The target is a NifX family iron-molybdenum cluster-binding protein from Thermoproteus.

Target sequence: MELGITASADGYVFPGHFAHADKFYIYEYDGRGVRLVEVRENPLSRASDLDTEGHAHVGPRAHGVAKYSWLRENALPDVEVIIATAACQTSVDYFTSEGVRVLFTDPAPINMLEKYMGENAEELNRVLGYAD

Starting antibody Fv (heavy chain H: and light chain L:, each numbered sequentially; unprefixed residues are the target's): VH: DVQLQESGPSLVKPSQTLSLTCSVTGDPDFFGTWSWIRKFPGNRLEYMGYVFYNGFTYYNPSLKSRISITRDTSKNQYYLDLNSVTTEDTATYYCANFTGNYWGQGTLVTVSA VL: DIVLTQSPATLSVTPGNSVSLSCRASQSIGDVLHWYQQKSHESPRLLIKYASERASGIPSRFRGRGRGTRFRLSINSVETEDFGMYFCQQSLQRPPTFGGGTKLEIK

Predicted structure:
Amino acid sequence: MELGITASADGYVFPGHFAHADKFYIYEYDGRGVRLVEVRENPLSRASDLDTEGHAHVGPRAHGVAKYSWLRENALPDVEVIIATAACQTSVDYFTSEGVRVLFTDPAPINMLEKYMGENAEELNRVLGYAD
Amino acid sequence: DVQLQESGPSLVKPSQTLSLTCSVTGDPDFFGTWSWIRKFPGNRLEYMGYVFYNGFTYYNPSLKSRISITRDTSKNQYYLDLNSVTTEDTATYYCANFTGNYWGQGTLVTVSA
Amino acid sequence: DIVLTQSPATLSVTPGNSVSLSCRASQSIGDVLHWYQQKSHESPRLLIKYASERASGIPSRFRGRGRGTRFRLSINSVETEDFGMYFCQQSLQRPPTFGGGTKLEIK
């Protein structure tokens, strides 16, 4: 099971809506612990500012479902669970419809969250509905 | 349905430690985080700090090493200790969850000789 | 620390009229800006989270807008229970910080 944790550049969980996070930390969860696989730059964090020069806006500027579909395809194609501080209802509805769960956490250091998930895997399995 | 209630002294002398308790009723979130916030005379609000779901803490640098936030999960309580208080620490003290959905009623603490 | 500047400091309004409250951040905070109401002798009440999302149970006459450094809270057709203090608060950067507040009072 692959988990995506939204992140600020300073290594904390991103305190805003996950689509605007600086980075995504990608973990493999095996029901007993997590292993960091990759840290991805979020293309929407850089390209979400409007270019006043008149760029065509298909990717990061897309609104609603198209924005979240683009994000899934380009940043999170392998992610089954998103762990974030906030998400709007449109994003939750979209990802849920695609079989991706959205779990909410407060902004903590990501290494602390990693340790907490490993130390509490039995309870996390119940929360995730994890089965081997 | 989470409810929070602050308790502790209403009067503390300068240089002493202010100690408050937040009692929580209701189901804790797996990722829950609990905060202390204070409101000074003149309506200025300050985030003092918070304790994360695994017991780790964040403290506002303005309070330096004077602040300690701890918890007792068996009692559903968390605690604020503020050392070496002065009259500038006179405020109404609130506990709240980090997202601000649930607040205690607040307790006025006066620091006076 | 991120400074939030609220204006006006006091806003007098006749019930039934609409108002708009301003909050300005010293640097961009994206949409990570929340609005609280506090009536006399009560605890703060979350109204709006993430600039525009009403908290649970908040009437639709409360609307938030903004992104970056400029944010507004609108109250359409102010009711008598709406009088009190309003605070903006950011949680993008640590420490979280509050604005100085706007007092909404009866004209």

All structures and effects on binding described here were computed, not measured.

## Variant 1: L:S91->K

The mutation L:S91->K, in CDR-L3, was predicted to weaken binding. The serine had only grazed P15, and with lysine the complex could not be placed reliably. So faint a contact does little to explain the loss, and the starting design remained the parent sequence.

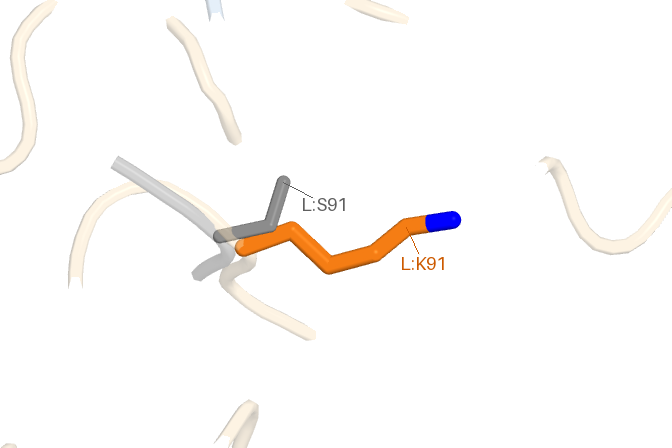
L:S91->K, with the old side chain in gray and the new one in orange; target residues are blue in the close-ups, though none is near enough to appear here. Dashes in these pictures mark polar contacts in a single prediction; the text counts only contacts that most of the models share.

## Variant 2: L:R94->H

L:R94->H scored far below the parent sequence and was dropped. This CDR-L3 arginine had rested against Y12, whereas histidine gave no dependable binding geometry. Arginine's reach and positive charge may both have mattered, since histidine is shorter and mostly neutral.

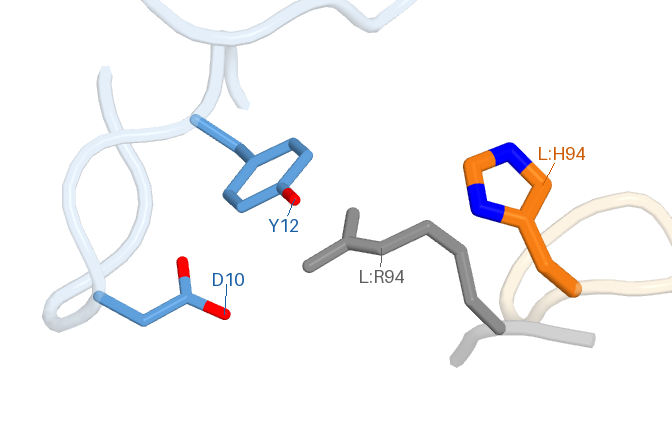
L:R94->H with target residues D10 and Y12.

## Variant 3: L:L92->Y

With L:L92->Y, also in CDR-L3, the predicted effect was positive. Leucine had packed against P15, while tyrosine only brushed it, so the contacts do not account for the gain. This variant became the parent sequence.

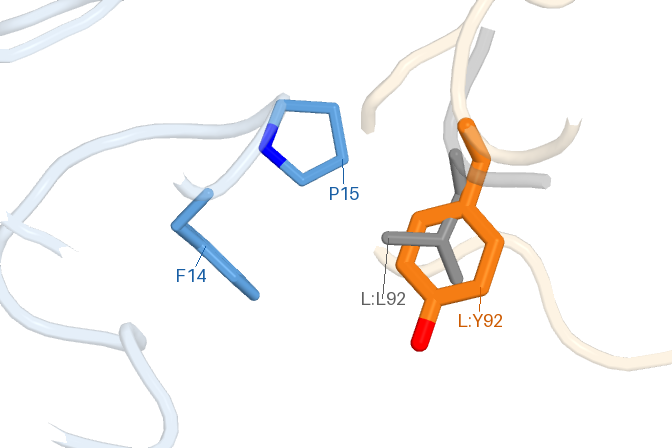
L:L92->Y beside target residues F14 and P15.

## Variant 4: H:F30->I

H:F30->I left the score about level and was not kept. In CDR-H1, phenylalanine had lain across Y116, N120, E123, L124 and V127, with a backbone hydrogen bond to Y116. Isoleucine merely skimmed Y116 and E123, and H:Y53 lost its hydrogen bond to T105. The ring's broad contact with this helical surface apparently counted for less than its extent suggested.

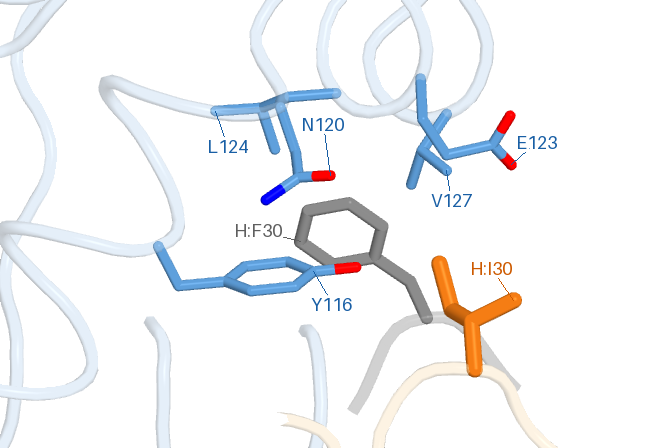
H:F30->I with target residues Y116, N120, E123, L124 and V127.

## Variant 5: L:D31->N

The variant carrying L:D31->N was predicted to bind far worse and was discarded. The CDR-L1 aspartate had formed a hydrogen bond with H17 of the target, and asparagine left the docking uncertain. Because the two side chains are nearly the same size, the loss suggests that the negative charge, or the second acceptor oxygen, mattered here.

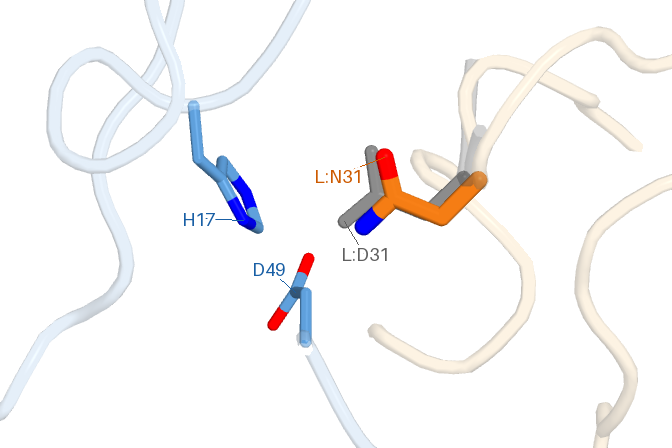
L:D31->N with target residues H17 and D49.

## Variant 6: H:F98->K

For H:F98->K, in CDR-H3, the predicted effect was strongly negative, so the parent sequence stood. Phenylalanine had sat against D106 and P107, but no reliable arrangement emerged with lysine. Although it could in principle pair with D106, a charged side chain may have been costly to bury beside the proline.

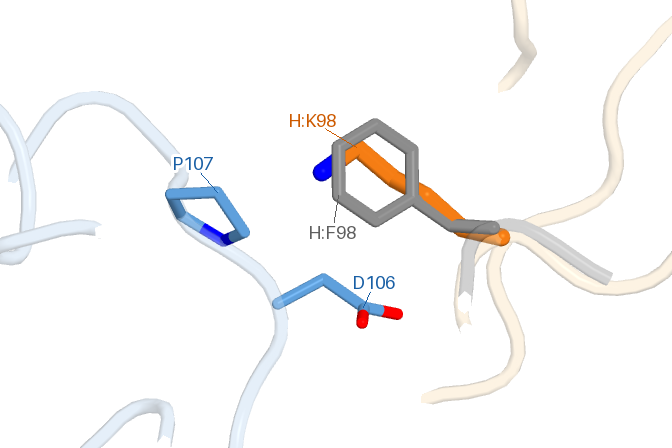
H:F98->K, overlaid on the earlier design's pose, with target residues D106 and P107.

## Variant 7: H:F52->R, H:N54->D and L:D31->N

Together, H:F52->R, H:N54->D and L:D31->N were far inferior by the score, and none was retained. In CDR-H2, H:F52 had covered P107, A108 and P109, and H:N54 had touched M112 and Y116, while L:D31 bonded to the target's H17. The variant had no trustworthy pose. New charges may have suited that largely nonpolar patch poorly, but L:D31->N had already caused a large drop alone, so the heavy-chain mutations cannot be judged.

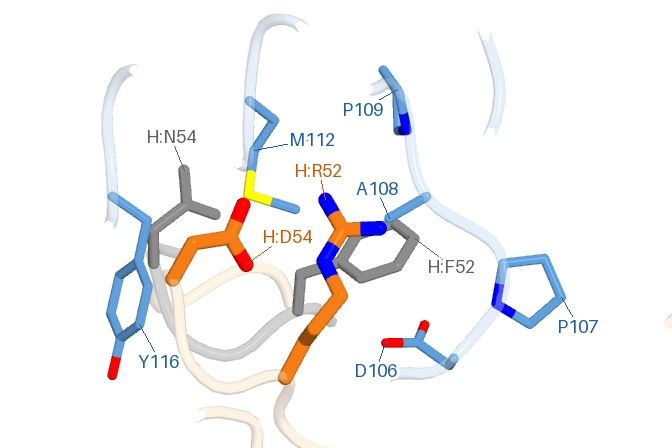
H:F52->R and H:N54->D with target residues D106, P107, A108, P109, M112 and Y116.

## Variant 8: H:F98->I

H:F98->I was predicted to weaken binding sharply and was set aside. As with lysine, the packing on D106 and P107 gave way to an uncertain pose. Hydrophobicity alone was evidently not enough in this parent sequence; isoleucine branches close to the backbone and may have fitted the loop badly.

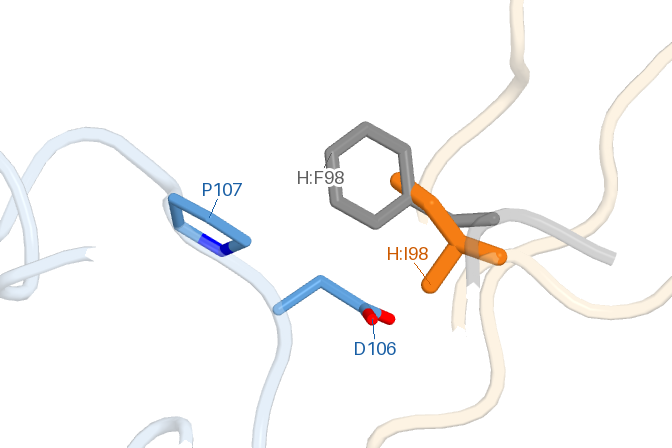
H:F98->I with target residues D106 and P107.

## Variant 9: H:F31->M

The CDR-H1 mutation H:F31->M scored about the same as the parent sequence, which was retained. Phenylalanine had contacted F104, T105, L113 and Y116, of which methionine kept only Y116. The binder shifted, H:F30 let go of N120 and L124, and H:Y53 lost its hydrogen bond to T105. The ring seems to have helped set the pose, though the lost contacts carried no clear penalty.

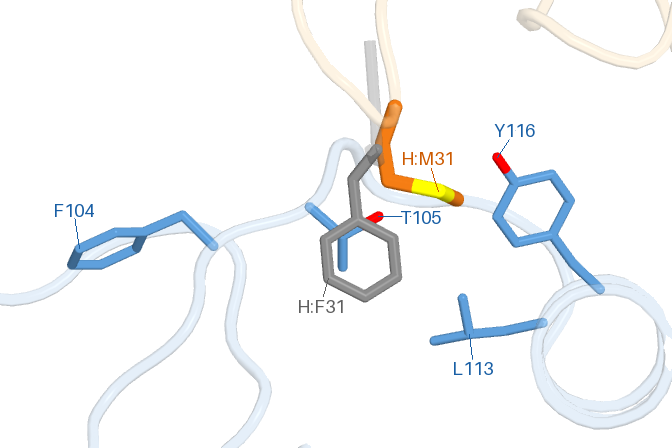
H:F31->M with target residues F104, T105, L113 and Y116.

## Variant 10: H:T99->R

H:T99->R was predicted to strengthen binding and was carried forward. In CDR-H3, threonine had hardly reached D106. Arginine formed a salt bridge with it and hydrogen bonds to the backbone of T85 and T105. A long, positive side chain with several hydrogen-bond donors suits an aspartate flanked by backbone carbonyls, which probably outweighed the loss of the backbone hydrogen bond between H:T33 and D106.

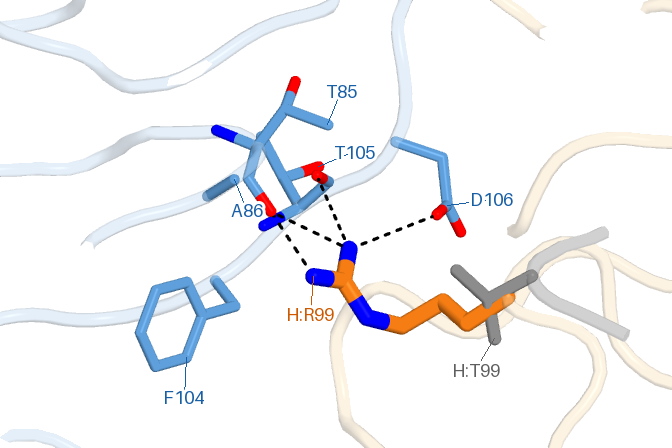
H:T99->R with target residues T85, A86, F104, T105 and D106.

## Variant 11: H:Y58->E

Introducing H:Y58->E gave a variant that scored above the parent sequence and replaced it. The CDR-H2 tyrosine had made no consistent contact, whereas glutamate lay against Y12 and hydrogen-bonded to it. A carboxylate is a good acceptor for a tyrosine hydroxyl, a plausible source of the gain. Elsewhere, H:Y53 picked up A108 and H:F31 lost L103.

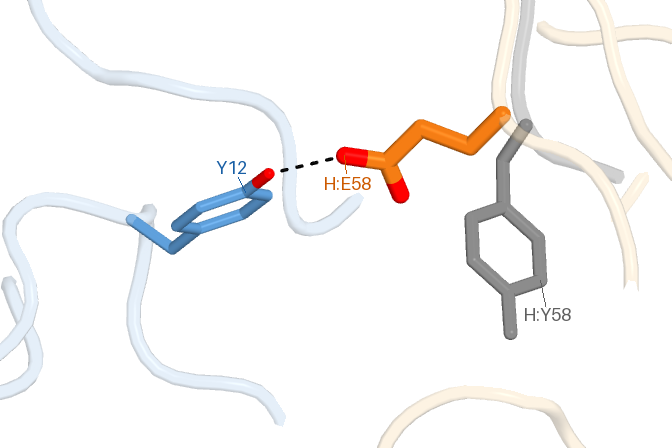
H:Y58->E with target residue Y12.

## Variant 12: H:G32->V

The predicted effect of H:G32->V, in CDR-H1, was neutral, and it was not adopted. Glycine and valine both made only glancing contact with D106. The neighboring H:F31 gained packing on Y116 and M117, so the loop apparently accommodated the added bulk without profiting from it.

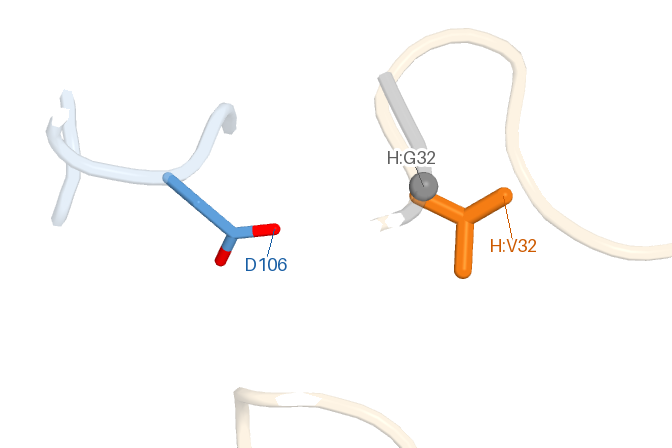
H:G32->V with target residue D106.

## Variant 13: H:F98->Y

H:F98->Y was on a par with the parent sequence by the score, and phenylalanine stayed. Tyrosine preserved the packing on D106 and P107, while H:Y53 lost contact with A108. The similar ring probably filled the same space, with the hydroxyl adding no evident benefit.

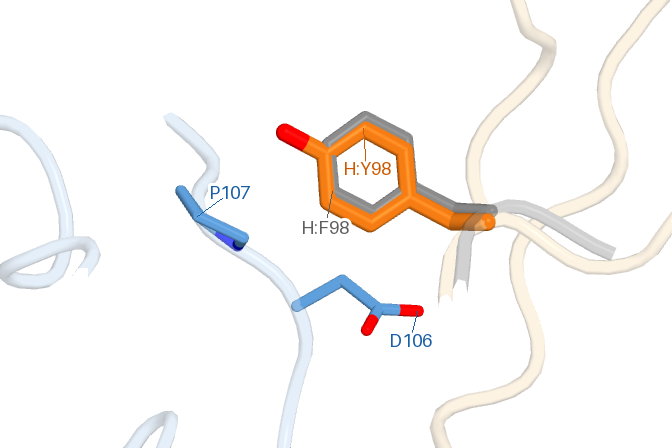
H:F98->Y with target residues D106 and P107.

## Variant 14: H:Y53->I, H:F98->L and L:Y50->D

The combination of H:Y53->I, H:F98->L and L:Y50->D was predicted to bind better, and all three entered the parent sequence. H:Y53 had contacted A108, L113 and Y116, but isoleucine retained only Y116. H:L98 gave up the packing on D106 and P107. In CDR-L2, L:Y50 had rested on the target's H17 and A86, whereas aspartate just grazed G16 and A86.

Meanwhile, H:F31 gained packing on L103, F104 and Y116, although H:F52 lost A108, H:N54 lost M112, and H:R99 lost its bond to the T85 backbone. Removing three rings may have let H:F31 settle more fully against the target, but no single mutation can be credited. In this setting, a ring at H:98 was dispensable.

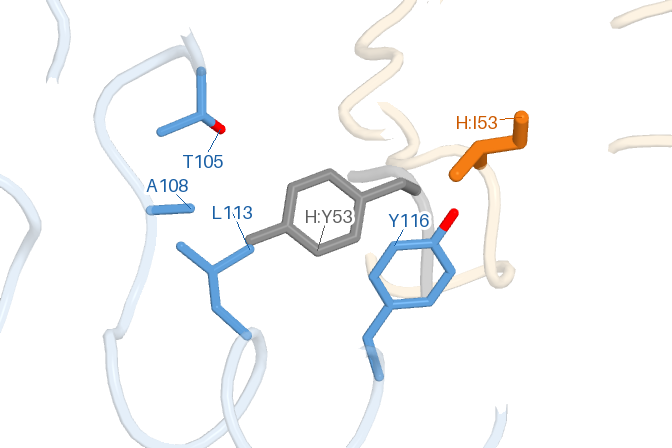
H:Y53->I with target residues T105, A108, L113 and Y116.

## Variant 15: L:S91->R

L:S91->R made no appreciable difference to predicted binding and was left out. Serine had grazed P15; arginine grazed both P15 and P107, and L:Y92 gained packing on P15. Since lysine had scored lower here in the starting design, tolerance of a long, positive side chain may depend on its identity or on the surrounding mutations.

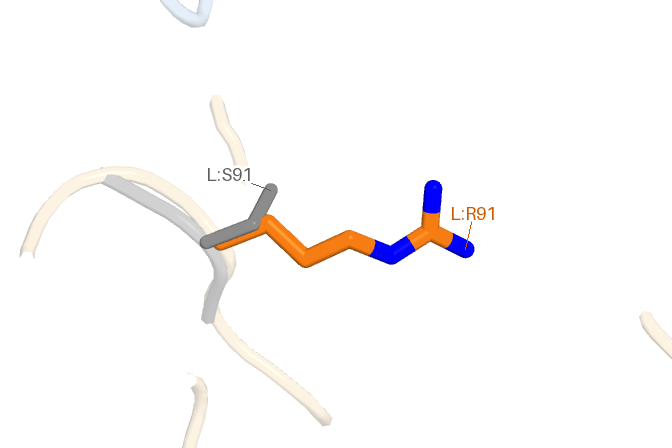
L:S91->R, with no target residue near enough to be drawn.

## The resulting design and the target's preferences

Variant 14 was the best overall and scored far above the starting design, with a confidently predicted interface. It carried H:Y53->I, H:Y58->E, H:F98->L, H:T99->R, L:Y50->D and L:L92->Y.

Final sequence: VH: DVQLQESGPSLVKPSQTLSLTCSVTGDPDFFGTWSWIRKFPGNRLEYMGYVFINGFTEYNPSLKSRISITRDTSKNQYYLDLNSVTTEDTATYYCANLRGNYWGQGTLVTVSA VL: DIVLTQSPATLSVTPGNSVSLSCRASQSIGDVLHWYQQKSHESPRLLIKDASERASGIPSRFRGRGRGTRFRLSINSVETEDFGMYFCQQSYQRPPTFGGGTKLEIK

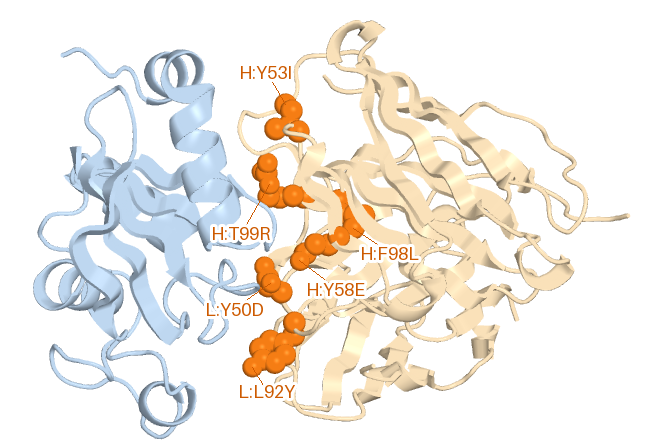
The whole final complex, with the target in pale blue, the binder in pale orange and side chains that differ from the start as orange spheres.

The predictions favored a largely nonpolar heavy-chain surface against the target's strands and helices. In the final model, H:F31 contacted I83, L103, F104, T105, L113, Y116 and M117, while H:F30 spanned the surface from Y116 to V127. H:F52, now against M112, L113 and Y116, joined H:I53 and H:N54 around that tyrosine, and H:F56 covered P109 and M112. Phenylalanine gave the widest coverage at H:30 and H:31, though isoleucine and methionine, respectively, scored similarly.

At the target's loops, the predictions favored well-placed polar partners. Near D106, these were H:T33, which hydrogen-bonded to it, and arginine at H:99, although the final model showed that arginine packing on F104, T105 and D106 without its earlier salt bridge. Around Y12, they were glutamate at H:58 and arginine at L:94, the latter also forming a salt bridge with D10. Near P15, which L:V32 covered, tyrosine was preferred to leucine at L:92 for reasons that remained unclear.

The predictions argued against histidine at L:94, lysine at L:91, and lysine or isoleucine at H:98, where phenylalanine, tyrosine and, in combination, leucine were accepted. They also favored keeping aspartate over asparagine at L:31, even though its bond to the target's H17 was absent from the final model.